The target was the IstB-like ATP-binding protein domain-containing protein from Prevotellaceae.

Target sequence: MEVKDQSVFADVEKKEIFSIKIEDANGLLMRGLKFFTGEDAQWAPEYDEISDWLTDNKHKGLLCYGQCGRGKSLICEKIMPNIFRYYLRKNLIKFDGYEINDKRQLLRDCECSILIDDFGVEDVGKIYGETHNVFEEVVSLAEKRHQMLLLTTNLTLDEICDKYGERTLDRLRYLTRPVLFTGESFRK

Starting binder sequence: MNLKYFLKFKDEFTDEEIEEIYEDFMEIVEEEAKKLKKHGLSLDEKEVEENFEVFLALNIKPN

The two are predicted to dock like this:
């Protein structure tokens, strides 16, 4: 019934990570923050970069790194899945970093956008570096598939490079916008 | 669908709007559930309910 047109295979296969262009992304993010933390929700400076990404992601996913854990996980685990579902009509499938080595096949088979929260802890308790690194594989596949990745970690970029190698860090820089979370806590 | 959403958001949405938003939300949830089911996983129903409340709150637009 259907006949494949072979003349366009090489050029028609060009794809890119989907575009995000949300108007009033700042207001949207603040509404999400207020829902979870109340009307006195605090806006950290790095949230400006998240808002800029939601306004125009430039065909990249998001890498939230550094030690400000509350802001990273709240935004990525609680707020972003709903932004994806409502504004983008896209699923965002969550994986916790400590479980990714146990869920290799699910990660390989997932065609949706992937959130990995707190990567870098997946092999806590292992002493040797013989692990087939599922995280590196996920990043490599996302590059091939032009797949949306949202990632959080407490690692610095140097620590990511040390743990996963320079090639994986380079892929992350192509696939994601890095956003550094430097605020520890707000004491007032 | 839980009646609490109609009461909580009555000033922001009509009942019909909430039902319509819920149908759109559940289409996405069902697609996600199918993918998880292939691997023996399922969605947490309490988490789905919380996500819908967030979904509604994110849709409140000033005018």

Every structure and every effect on binding described here was computed, and none was measured.

The first step combined E31->Q and K35->A in the binder's second helix, and the variant was predicted to gain a great deal of affinity. The starting design had no reliable placement on the target, whereas this one docked, with Q31 grazing target N91 and A35 making no lasting contact. Since neither new side chain did much at the interface, the gain may have come from removing an unfavorable charge or bulk, though this step could not say which edit mattered. The variant became the running best.

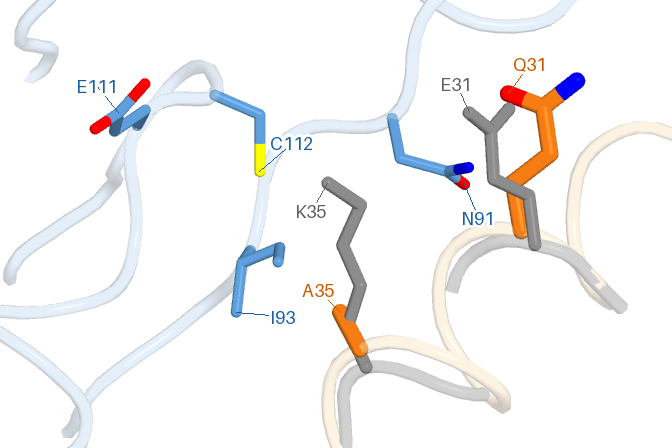
Binder edits E31->Q and K35->A near target N91, I93, E111 and C112, with old side chains in gray, new ones in orange and target residues in blue. In every panel, a dashed line is a polar contact in that particular model; the text follows the consensus of the predictions, so the two can differ.

With M1->G and V54->I made in step two, the binder was expected to bind far worse. Position 1 stayed clear of the target either way, and I54, in the third helix, lay against target F35, F36 and N82 just as valine had. The extra carbon may have crowded a snug site, but the contacts did not explain the loss, and both edits were dropped.

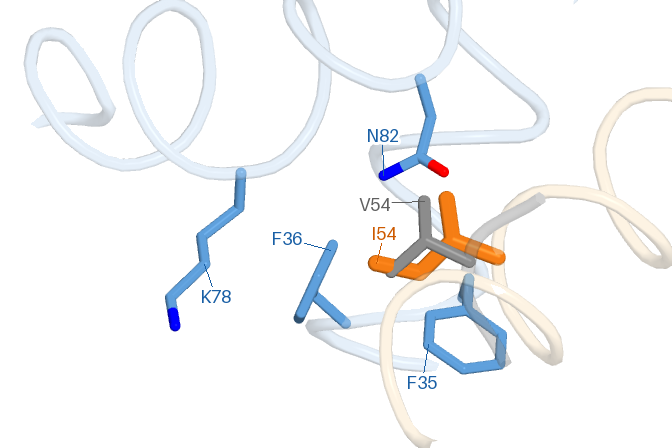
Binder edit V54->I beside target F35, F36, K78 and N82.

In step three, L41->F with E50->K appeared to compromise predicted binding severely. L41, in the loop between the second and third helices, had brushed target K103 and L106, while E50 had lightly touched target K78. The variant could not be placed with confidence. A positive charge facing K78 and a bulky ring in the loop were both plausible causes, and neither edit was kept.

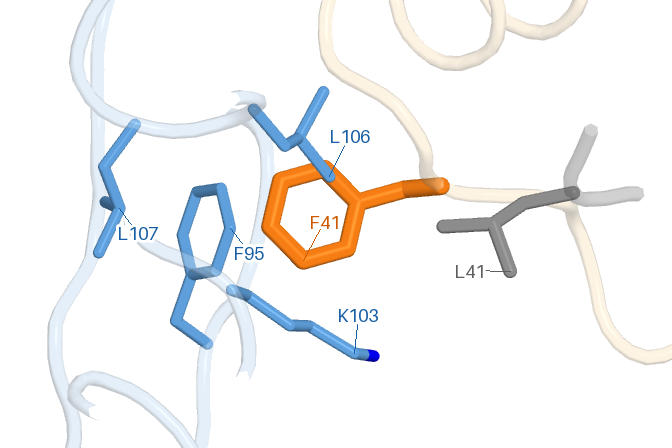
Binder edit L41->F near target F95, K103, L106 and L107, with the variant laid onto the earlier design's pose.

The L41->K and E47->K variant of step four was predicted to lose much of its affinity. E47, in the third helix, had formed a salt bridge with target K94, and lysine there held no contact. The binder shifted, with K41 resting on target I93 and F95 and hydrogen bonding to the K94 backbone, while the second helix lost contacts with target R85 and N91. New contacts elsewhere did not compensate. Reversing the charge opposite K94 was a likely contributor, and the pair was discarded.

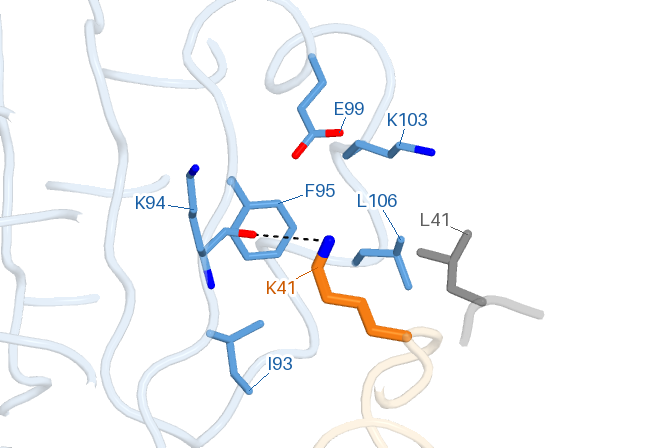
Binder edit L41->K among target I93, K94, F95, E99, K103 and L106.

Given I28->V alone in step five, the binder was modelled as binding far worse. Binder I28, in the second helix, had packed against target R85 and R89 and made a backbone hydrogen bond to target N91. Valine retained only R89, and the pose moved, separating binder F25 from target R85 and breaking the hydrogen bond from binder H39 to target D109. Isoleucine's extra reach along the arginine side chains seemed to help seat the whole helix, so it stayed.

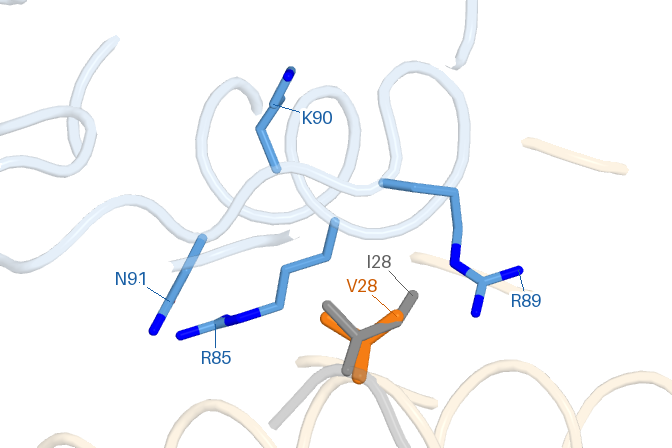
Binder edit I28->V beside target R85, R89, K90 and N91.

In step six, F25->D with L58->Y appeared to weaken predicted binding sharply. F25 had rested on target R85, and L58, in the third helix, had nestled among target L28, N82, I83 and Y86, with a backbone hydrogen bond to target R31. No dependable pose remained. Aspartate removed a broad packing surface, and tyrosine may have been too large for a mostly nonpolar pocket. Their effects could not be separated, and both were set aside.

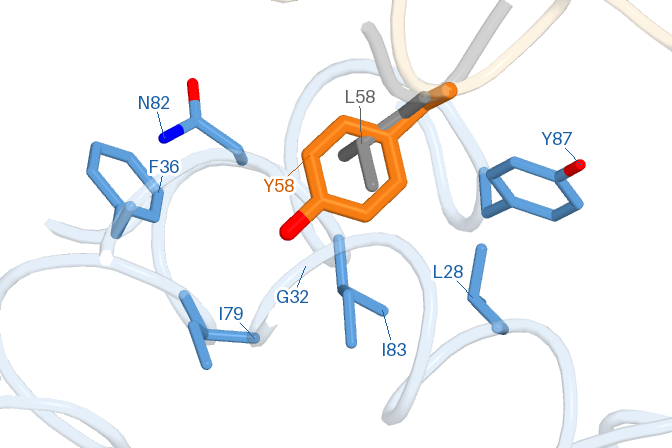
Binder edit L58->Y among target L28, G32, F36, I79, N82, I83 and Y87.

The K8->A variant of step seven was predicted to suffer a large loss of affinity. K8, in the first helix, had only skimmed target F35, yet with alanine the binder had no convincing placement. So light a contact did not account for the result. The lysine may have supported the binder's own fold, and it was retained.

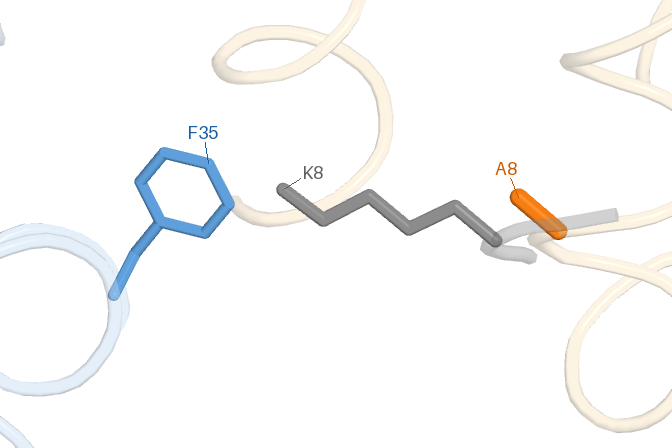
Binder edit K8->A near target F35.

With N59->F in step eight, the binder was expected to bind much worse. N59, late in the third helix, had packed against target Y86. Phenylalanine might in principle have stacked on that ring, but it made no stable contact with the target. The position seemed a poor fit for a rigid aromatic side chain, and the running best was unchanged.

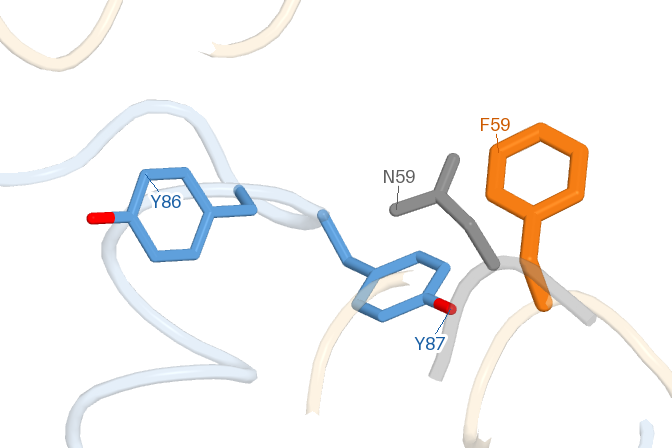
Binder edit N59->F near target Y86 and Y87.

In step nine, H39->R with E47->W appeared to do major harm to predicted binding. H39, at the end of the second helix, had lain against target Q105, L106 and D109 and hydrogen bonded to D109, while E47 had paired with target K94. The variant had no trustworthy pose. Arginine could in principle have paired with D109 but may not have fitted as histidine did, and tryptophan could not replace the salt bridge. Neither was carried forward.

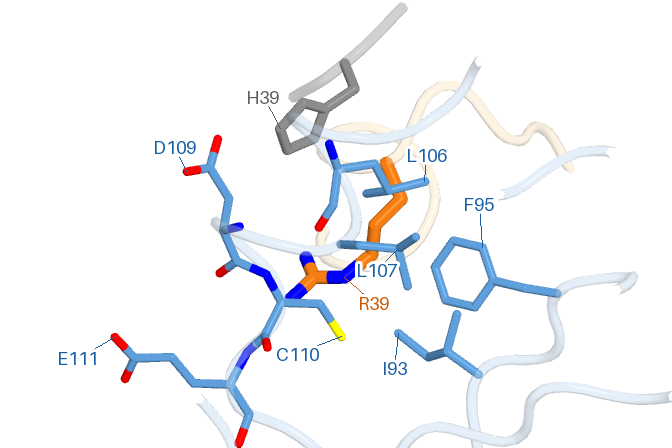
Binder edit H39->R near target I93, F95, L106, D109 and C110, with the variant laid onto the earlier design's pose.

The Q31->H and E32->Y variant of step ten was predicted to lose affinity. Binder E32, in the second helix, had formed a salt bridge with target R85 and packed on target N91 and I93. Tyrosine hydrogen bonded to R85 and the backbone of target L92 and still touched N91, but it carried no charge. H31 met target F9 instead of N91, and the pose slid, moving binder F25 and I28 from R85 onto target Y86. The new hydrogen bonds apparently did not repay the lost charge pair and packing, and the edits were dropped.

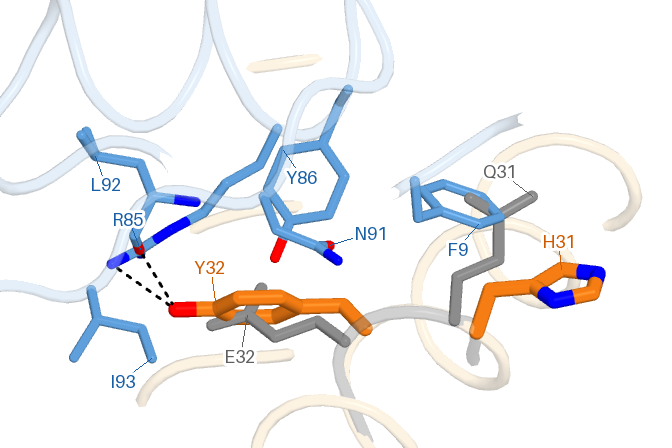
Binder edits Q31->H and E32->Y near target F9, R85, Y86, N91, L92 and I93, with the old binder laid onto the new pose.

With A35->L in step eleven, the binder was computed to bind better. Alanine had made no lasting contact, whereas leucine reached target L106 and C110. Neighboring binder L36 also settled onto L106, although binder E32 let go of target N91. This nonpolar patch seemed to reward a side chain long enough to cover it, which would also explain why the original charged lysine might have suited it poorly. The variant became the running best.

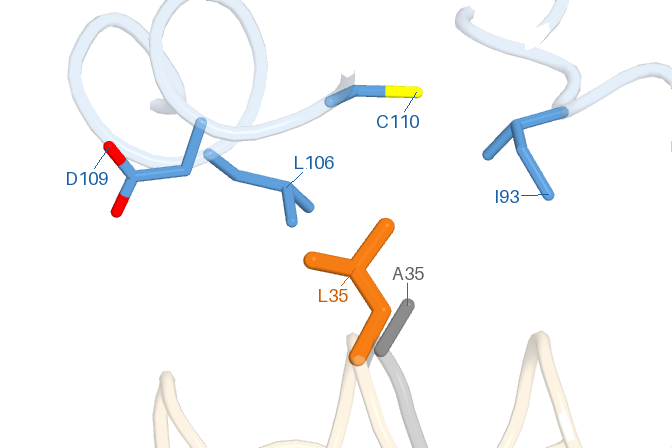
Binder edit A35->L beside target I93, L106, D109 and C110.

In step twelve, F55->Y with N59->Q appeared to boost predicted binding. In the third helix, Y55 preserved phenylalanine's packing on target R85 and Y86 and added a hydrogen bond to target R89, while Q59 lay on Y86 as asparagine had. Binder D24 gained a backbone hydrogen bond to R89, and binder L58 lost touch with Y86. The added hydroxyl was an appealing explanation, but neither edit was tested alone. Both entered the running best.

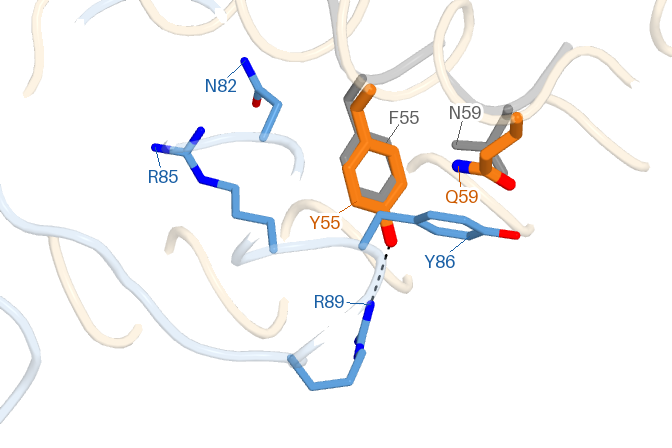
Binder edits F55->Y and N59->Q beside target N82, R85, Y86 and R89.

The I28->G and E32->D variant of step thirteen was predicted to lose affinity heavily. D32 kept the salt bridge with target R85 and added a hydrogen bond to target N91. Glycine, however, gave up all of isoleucine's packing on R85, R89 and N91, leaving a backbone hydrogen bond to R85. Target R89 also switched its salt bridge from binder E27 to D24. Together with the valine result, this suggested that position 28 needed its bulk, and glycine may have loosened the helix too. Both edits were discarded.

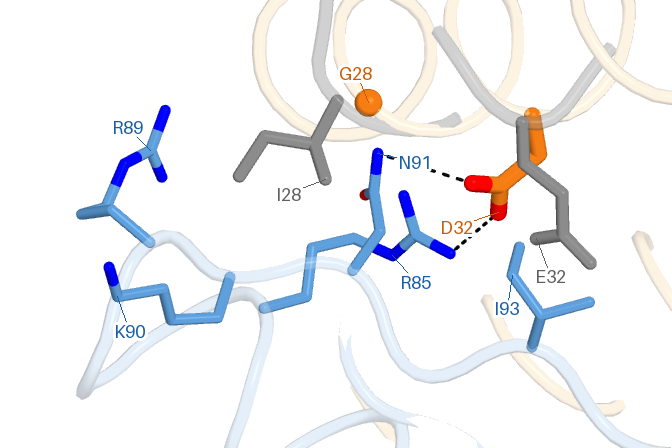
Binder edits I28->G and E32->D beside target R85, R89, K90, N91 and I93.

With E27->D in step fourteen, the binder was expected to bind about equally well. E27, in the second helix, had formed a salt bridge with target R89, which the shorter aspartate scarcely reached. That bridge apparently added little, perhaps because other binder residues already held R89. The running best kept E27.

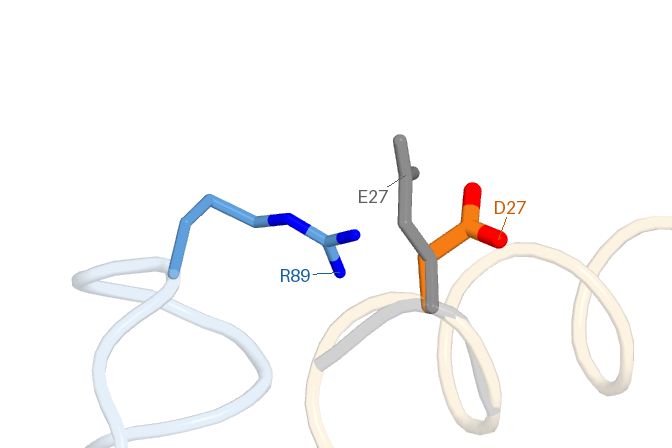
Binder edit E27->D near target R89.

In step fifteen, Q31->E appeared to be neutral for predicted binding. The restored glutamate grazed target N91 just as glutamine had. This suggested that the first step's gain owed more to removing binder K35, although the surrounding sequence had since changed. Q31 was left in place.

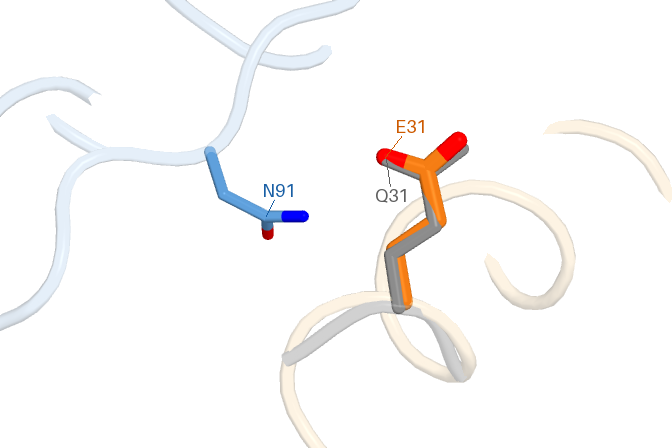
Binder edit Q31->E near target N91.

The best design overall came from step twelve and differed from the start by E31->Q, K35->L, F55->Y and N59->Q. It had a confidently modelled interface and was predicted to bind far better than the starting design.

Final binder sequence: MNLKYFLKFKDEFTDEEIEEIYEDFMEIVEQEAKLLKKHGLSLDEKEVEENFEVYLALQIKPN

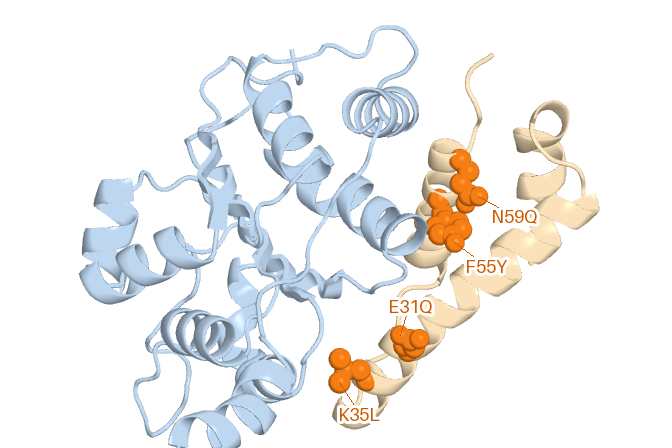
The whole final complex, with the target in pale blue, the binder in pale orange and the side chains that differ from the start as orange spheres.

The predictions favored a binder whose second and third helices met around target R85, Y86 and R89. There they preferred isoleucine at binder position 28, supported by F25, and an acid at 32 to pair with R85. Tyrosine at 55 and glutamine at 59 were favored as a pair, combining aromatic packing with a hydrogen bond to R89. On one side, leucine at 35 covered target L106 and C110, with binder L36 alongside and H39 bonding to target D109. On the other, binder V54 sat on target F35 and F36, and binder L58 on target L28 and I83. Acids at 47 and 50 met target K94 and K78, while positions 27 and 31 tolerated the conservative swaps tried.

The clearest things to avoid, according to the predictions, were shrinking binder I28, placing phenylalanine at 59 and replacing K8 with alanine. Lysine at 35 was suspect, as were larger side chains at 54 and 58, replacements for F25, H39 or L41, and loss of the acids at 32, 47 and 50, although all of these were judged only alongside another edit.